User: The target is H/ACA RNA-protein complex protein Gar1, from Nitrososphaerota: MEEVGTVLRRARSGMVIVKLKREPKEGQVLCDSKGRPVGKVVEVFGPVRSPYASLMPKTDRVEGLLGEKVFTRD

The starting antibody Fv, with heavy (HC) and light (LC) chains each numbered sequentially: VH: EVQLVESGGGLVKPGGSLRLSCAASGFTVGDFFMNWVRQAPGKGLEWVGRILEKSFDPPTDYAAPVKGRFTISRDDSKNTLYLQMNSLKSEDTAVYYCTTSLVPDGKGSLGSYWGQGTLVTVSS VL: QSVLTQPPSVSGAPGQRVTISCTGSSSNILGRNSVYWYQQLPGTAPKLIIYGNDDRPSGVPDRFSASKSGPSASLAITGLQAEDEADYYCQSYYRRGGTIMVFGTGTKVTVL

Folding the sequences together gives this model.
Amino acid sequence: MEEVGTVLRRARSGMVIVKLKREPKEGQVLCDSKGRPVGKVVEVFGPVRSPYASLMPKTDRVEGLLGEKVFTRD
Amino acid sequence: EVQLVESGGGLVKPGGSLRLSCAASGFTVGDFFMNWVRQAPGKGLEWVGRILEKSFDPPTDYAAPVKGRFTISRDDSKNTLYLQMNSLKSEDTAVYYCTTSLVPDGKGSLGSYWGQGTLVTVSS
Amino acid sequence: QSVLTQPPSVSGAPGQRVTISCTGSSSNILGRNSVYWYQQLPGTAPKLIIYGNDDRPSGVPDRFSASKSGPSASLAITGLQAEDEADYYCQSYYRRGGTIMVFGTGTKVTVL
Repeated sequence: MEEVGTVLRRARSGMVIVKLKREPKEGQVLCDSKGRPVGKVVEVFGPVRSPYASLMPKTDRVEGLLGEKVFTRD
Repeated sequence: EVQLVESGGGLVKPGGSLRLSCAASGFTVGDFFMNWVRQAPGKGLEWVGRILEKSFDPPTDYAAPVKGRFTISRDDSKNTLYLQMNSLKSEDTAVYYCTTSLVPDGKGSLGSYWGQGTLVTVSS
Repeated sequence: QSVLTQPPSVSGAPGQRVTISCTGSSSNILGRNSVYWYQQLPGTAPKLIIYGNDDRPSGVPDRFSASKSGPSASLAITGLQAEDEADYYCQSYYRRGGTIMVFGTGTKVTVL
């Protein structure tokens, strides 16, 4: 597993927002440190030097993951 | 229940200005990424730009042909998205749609909402 | 500047399968980024039918499917029906300073 960023918040739209340190591929599932799914990448956005990802959630416990690191499975 | 209604289109001379509005109901525009997409008569779709939900800075992205001439904004008190178009050119003639980016549909999928468009004609 | 190229038209008889290609002009588009597909019936606003390369919004029939491989994406319509006669657009994005969204050139599907 490779670290890609940190859960920032759940947007009012329902999407999970991740502050990225490296850009994942779209359609990639991001996981917590225990390998449990957090969400699937829908879009990478924001400035190239300060990127974010919007994720379709794969967990109903996003608030418990705020500030936590997220990883790729592959 | 969700509705987007564009207005403010019309005939304008080259070099002129026009402001389009997109009135939303059934959701709050500040909570979503919102886009403007245009379609010249008989032609394909062209993305114009977008505004991110209100927590981000800088909040907007623009297509190259409109950057510096068009400005996207919103008024949360009126739940309305705007497109300010300055220095209009004949190639800006199109139907202009407002749309949402992808949002959860409450059924385990994502969706997108579109208005029906407003026509802008730039002609001398 | 990146372009998504589609065939201008494709046609098929009722019940047949048609495919629509979408090819990026540079490695910055389609390589890492998702493809979306829109259907535009005559005189109407576009409707999202595929997101995330191969996912369907609720209510879109499973005879619409899509895939992406490298710089190319494809939409397939099986069991072609008269109501499928429409214009179809792929969409993706690339990142340069920020995010730039790009629609494909569009494909008219004719049902024979």

Reply: All structures and binding outcomes here are computer predictions rather than measurements.

User: HC Ser55, in CDR-H2, hydrogen-bonds to target Arg9. Is the binder with HC S55A predicted to be weaker or stronger?

Reply: Weaker. Alanine only grazes Arg9, and the missing hydroxyl probably costs a useful bond with nothing to replace it. The starting design remains the template.

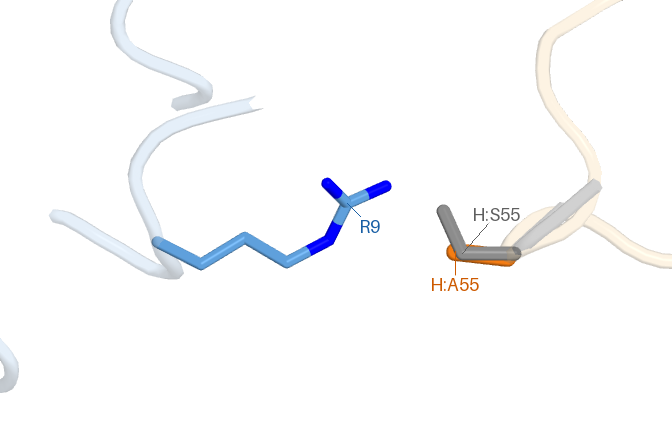
HC S55A beside target Arg9, with the old side chain gray, the new one orange and the target blue. Only one of the repeated predictions is pictured each time, with dashes for its possible hydrogen bonds; the discussion ignores those that don't recur across predictions.

User: HC Arg50 forms a salt bridge with target Glu43, and LC framework Tyr51 brushes target Met56. LC Arg95 pairs with target Glu23, lies against Val44 and Phe45, and bonds to the Gly46 and Pro47 backbone. Does HC R50N/LC Y51I/LC R95S improve predicted binding?

Reply: No, a large regression, with no reliable binding pose. Removing both arginines' charge pairings is a plausible cause, though no substitution is isolated.

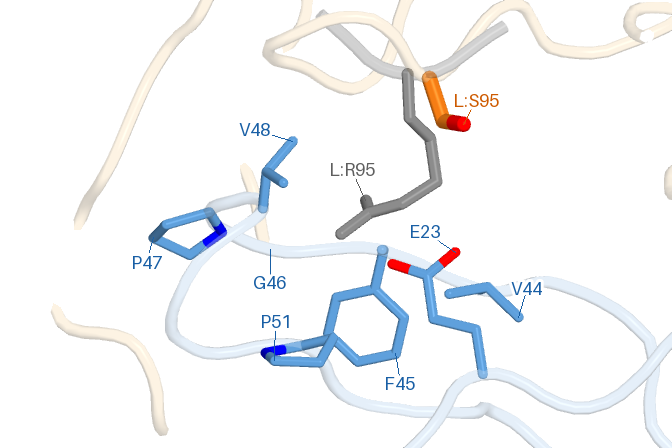
LC R95S, overlaid on the template's pose, near target Glu23 and Val44 to Val48.

User: Take HC S55T/LC S34R/LC Y93F. HC Ser55 bonds to target Arg9, and LC Ser34 and Tyr93 both bond to target Glu26. LC Tyr93 also touches target Glu43 and bonds to the Val44 backbone. Does this candidate hold on more tightly?

Reply: Seemingly not; its predicted grip loosens sharply, and its position becomes uncertain. Disturbed bonding around target Glu26 may be responsible, but the substitutions cannot be separated.

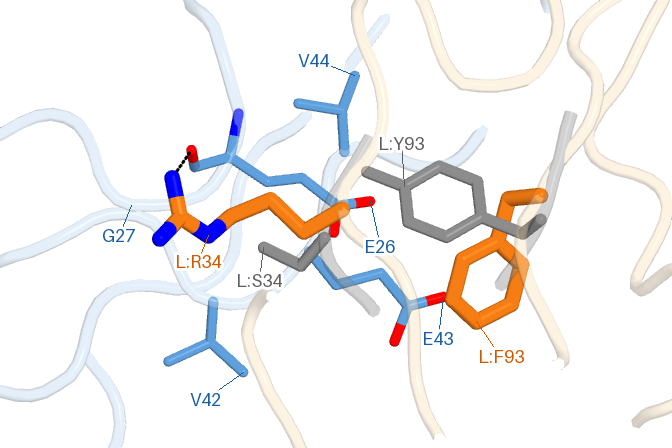
LC S34R/Y93F near target Glu26, Val42, Glu43 and Val44.

User: HC Phe56 nestles against target Arg9, Ile17, Phe45 and Tyr52. Is HC F56D expected to be weaker or stronger?

Reply: Much weaker, with no dependable pose. Aspartate could in principle pair with Arg9, but this patch is largely hydrophobic, and a small charged group probably cannot replace the ring covering it.

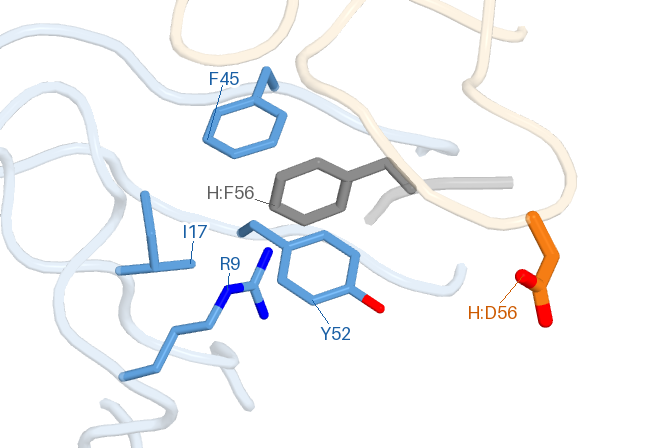
HC F56D, overlaid on the template's pose, with target Arg9, Ile17, Phe45 and Tyr52.

User: HC Pro104, in CDR-H3, rests against target Gly14 and Met15. Does HC P104A represent an improvement in predicted binding?

Reply: Yes, a large one, and it becomes the template. HC Ala104 makes a backbone-to-backbone hydrogen bond with target Ser13. Proline lacks an amide hydrogen and restricts the backbone, so replacing it likely lets the loop settle into that bond. LC Ser34, Tyr51 and Gly52 also gain contacts with target Val42, Met56 and Lys40 respectively, while HC Leu110 leaves Val42.

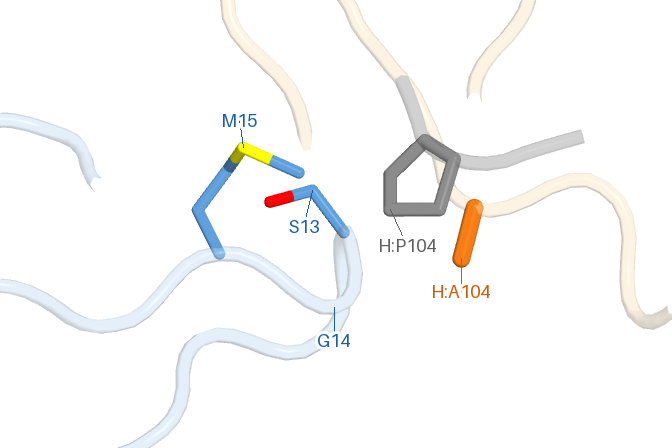
HC P104A beside target Ser13, Gly14 and Met15.

User: HC Gly108, in the same loop, hardly reaches target Met56. Does HC G108K hold on more tightly?

Reply: Seemingly yes, by prediction, and it is the new template. The lysine itself still only skims Met56, so the benefit may come from reshaping the loop. HC Leu102 takes over target Met15 and Met56 from HC Leu110, and HC Ala104 meets target Gly14, though LC Ser34 loses its packing against target Val42.

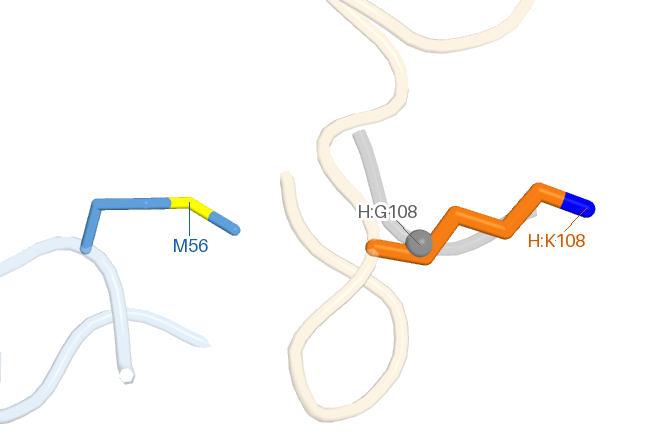
HC G108K near target Met56.

User: HC Pro58, in CDR-H2, lightly touches target Pro47. Is HC P58L predicted to be weaker or stronger?

Reply: Neither. Leucine does settle against Pro47, but that extra contact apparently adds little. The template keeps proline.

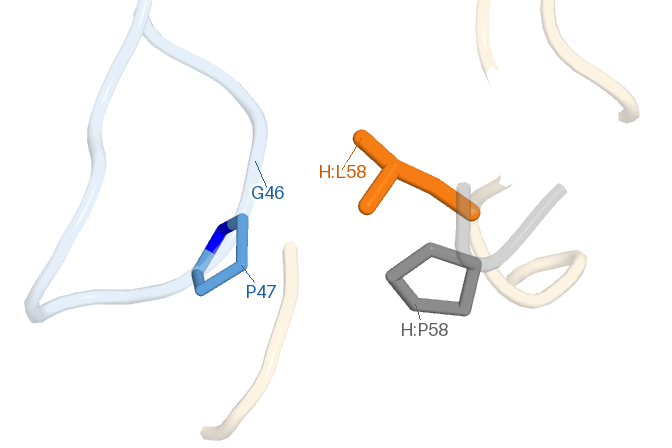
HC P58L beside target Gly46 and Pro47.

User: HC Ser109, in CDR-H3, sits against target Met56. Does HC S109Y improve predicted binding?

Reply: No, a major regression. Tyrosine still contacts Met56, but HC Leu102 loses that residue and LC Tyr51 loses target Val42. The bulky ring probably crowds its neighbors off this hydrophobic patch.

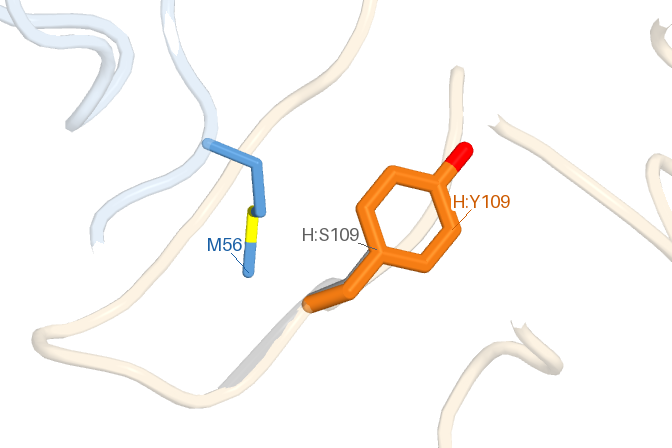
HC S109Y beside target Met56.

User: Back to HC Ser55 and its bond to target Arg9. Does HC S55Y hold on more tightly?

Reply: Seemingly not; its modelled grip stays similar, so serine stays. Tyrosine trades the bond for packing against target Leu8 and Arg9, and LC Tyr93 picks up a bond to the target's Val44 backbone. Packing may repay the lost bond in a way that alanine cannot.

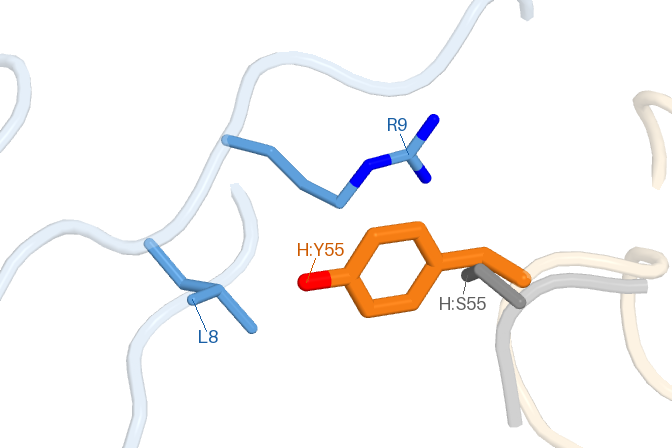
HC S55Y with target Leu8 and Arg9.

User: HC Leu102 covers target Met15, Val42 and Met56. HC Ala104 bonds to target Ser13 and touches Gly14 and Met56, while LC Thr99 skirts target Glu43 to Gly46. Is HC L102Q/HC A104D/LC T99I expected to be weaker or stronger?

Reply: Far weaker. HC Gln102 keeps only target Val42, LC Ile99 makes no lasting contact, and HC Lys107 loses its packing along target Lys58, Thr59 and Asp60. New salt bridges, from HC Asp104 to target Arg10 and HC Lys108 to target Asp60, evidently fail to compensate. Putting polar glutamine on the methionines may hurt, but its share is unknown.

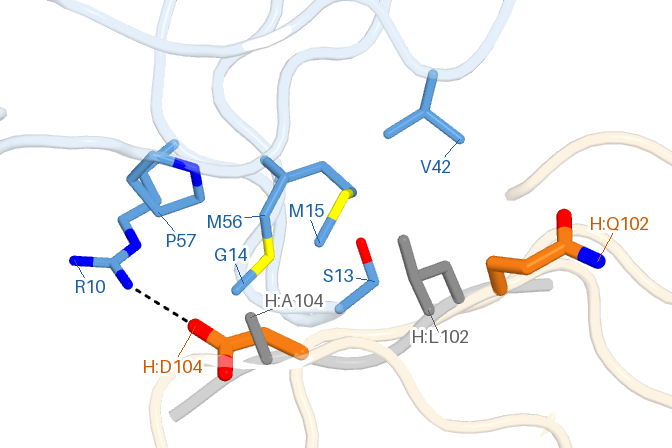
HC L102Q/A104D near target Arg10, Ser13, Met15, Val42 and Met56.

User: HC Arg50 pairs with target Glu43, LC Gly31 grazes target Lys25, and LC Tyr51 now lies against target Val42 and Met56. Does HC R50K/LC G31L/LC Y51R improve predicted binding?

Reply: No, a steep regression, leaving no trustworthy pose. Lysine keeps the charge but may not reproduce arginine's geometry, and the new arginine brings charge to a hydrophobic patch. Either could matter, as could losing glycine's flexibility.

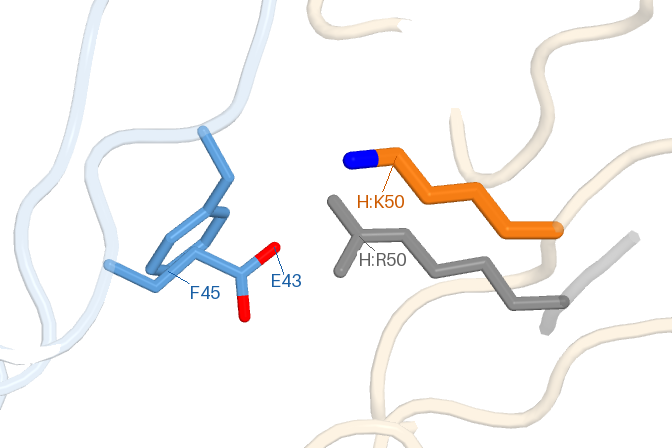
HC R50K near target Glu43 and Phe45.

User: HC Ala104 has that backbone bond to target Ser13, plus contacts with Gly14 and Met56. Does HC A104E alone hold on more tightly?

Reply: Seemingly not; its predicted grip loosens. Glutamate keeps those contacts, reaches target Pro57 and forms a salt bridge with target Arg10, and LC Arg95 and Thr99 gain contacts too. Yet HC Lys107 again comes away from target Lys58 to Asp60, as in the aspartate candidate. An acid here may pull the loop out of its better arrangement.

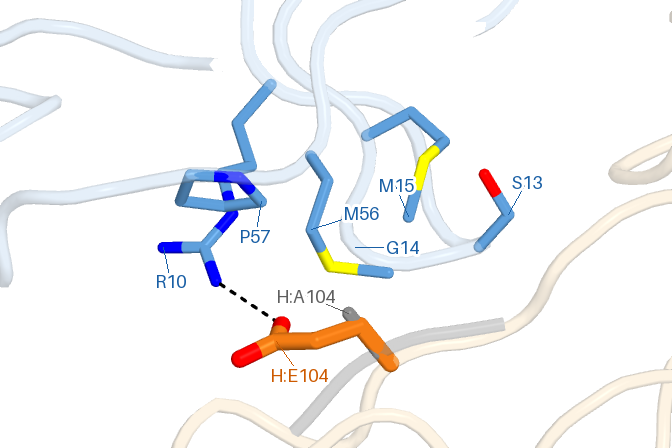
HC A104E with target Arg10, Ser13, Gly14, Met56 and Pro57.

User: HC Phe32 leans on target Arg12 and Ser13, and LC Asn53 brushes target Glu26 and Gly27. LC Arg95 pairs with target Glu23 and runs along Val44 to Pro47. Is HC F32N/LC N53M/LC R95W predicted to be weaker or stronger?

Reply: Much weaker, with no convincing pose. Tryptophan cannot make arginine's salt bridge, and asparagine offers less packing surface than phenylalanine. Both candidates replacing LC Arg95 fare badly, which is suggestive, although both carry other changes.

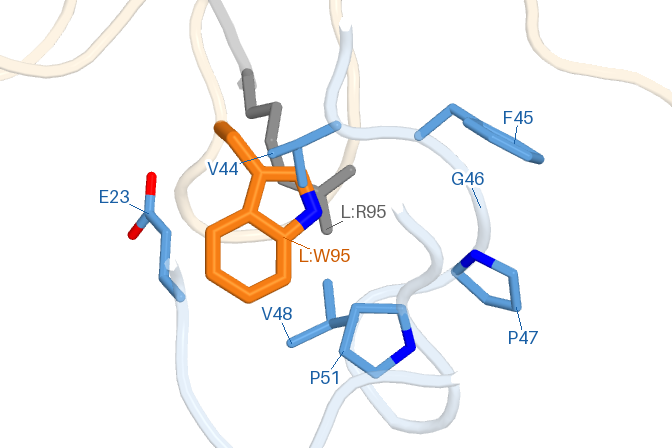
LC R95W near target Glu23 and Val44 to Val48.

User: LC Asn33 touches target Glu26, LC Tyr36 bonds to the target's Val42 backbone, and LC Tyr93 rests on target Glu43. Does LC N33Y/Y36S/Y93R improve predicted binding?

Reply: Yes, an improvement, and it becomes the template. LC Tyr33 stays against Glu26, while LC Ser36 has no stable contact. LC Arg93 lies against both glutamates, forms a salt bridge with Glu26 and takes over bonding to the Val42 backbone. A positive charge should suit this acidic spot, and the smaller serine may make room for it, but credit belongs to the set.

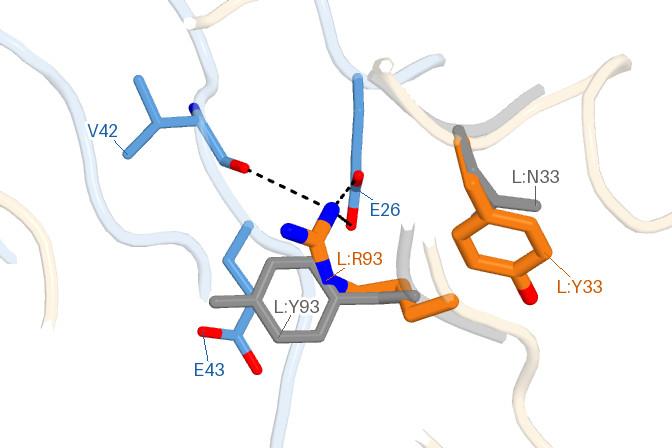
LC N33Y/Y93R with target Glu26, Val42 and Glu43.

User: HC Phe32 contacts target Arg12 and Ser13, HC Phe56 contacts target Phe45 and Tyr52, and LC Tyr33 contacts target Glu26. Does HC F32L/HC F56Y/LC Y33R hold on more tightly?

Reply: Seemingly not; its computed grip is about the same, and the template stands. HC Leu32 keeps only target Ser13. HC Tyr56 retains the aromatic packing and bonds to target Arg9, while HC Ser55 loses its own bond there. LC Arg33 pairs with target Glu23 and Glu26, but LC Arg95 gives up its Glu23 bridge and LC Arg93 its Glu26 packing. The new interactions seem mostly to displace existing ones.

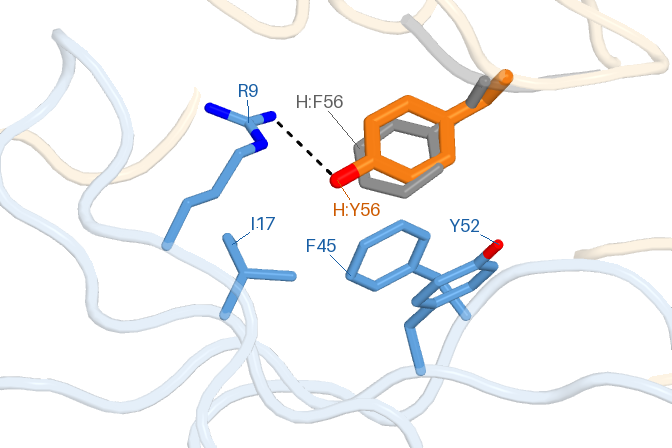
HC F56Y with target Arg9, Ile17, Phe45 and Tyr52.

User: Which design comes out best overall?

Reply: The one carrying HC P104A/G108K and LC N33Y/Y36S/Y93R. It is predicted to bind far better than the starting design, with a confidently modelled interface.

Its sequence is: VH: EVQLVESGGGLVKPGGSLRLSCAASGFTVGDFFMNWVRQAPGKGLEWVGRILEKSFDPPTDYAAPVKGRFTISRDDSKNTLYLQMNSLKSEDTAVYYCTTSLVADGKKSLGSYWGQGTLVTVSS VL: QSVLTQPPSVSGAPGQRVTISCTGSSSNILGRYSVSWYQQLPGTAPKLIIYGNDDRPSGVPDRFSASKSGPSASLAITGLQAEDEADYYCQSRYRRGGTIMVFGTGTKVTVL

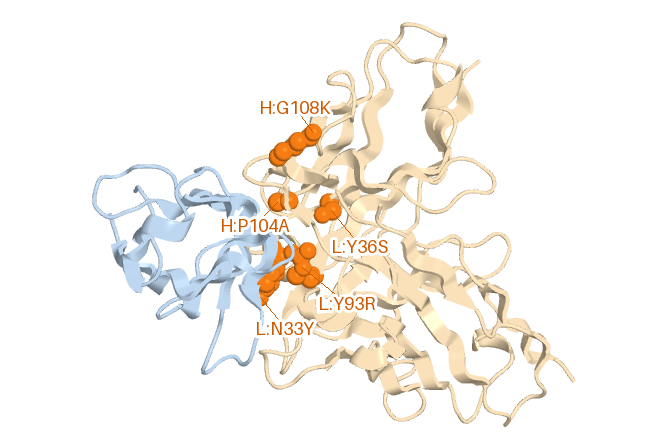
The final complex, with the target pale blue, the binder pale orange and the substituted side chains as orange spheres.

User: What does this target want from a binder?

Reply: The predictions favor an aromatic ring at HC position 56 against target Phe45 and Tyr52, and hydrophobic cover for target Met15, Val42 and Met56, supplied here by HC Leu102 and LC Tyr51. In CDR-H3, they prefer alanine at 104, with its backbone bonded to target Ser13, lysine over glycine at 108, and a small residue at 109, with HC Lys107 lying along target Lys58 to Asp60. At HC position 55, either serine's bond or tyrosine's packing serves target Arg9.

The best design also matches charges: HC Arg50, LC Arg93 and LC Arg95 meet target Glu43, Glu26 and Glu23, while HC Asp31, HC Glu53 and LC Asp54 and Asp55 meet target Arg12, Arg9 and Lys40. None of these pairings is tested in isolation.

The predictions argue against acids at HC positions 56 and 104, proline at 104, a bulky ring at 109 and alanine at 55. They also give little reason to add a salt bridge that displaces contacts already in place.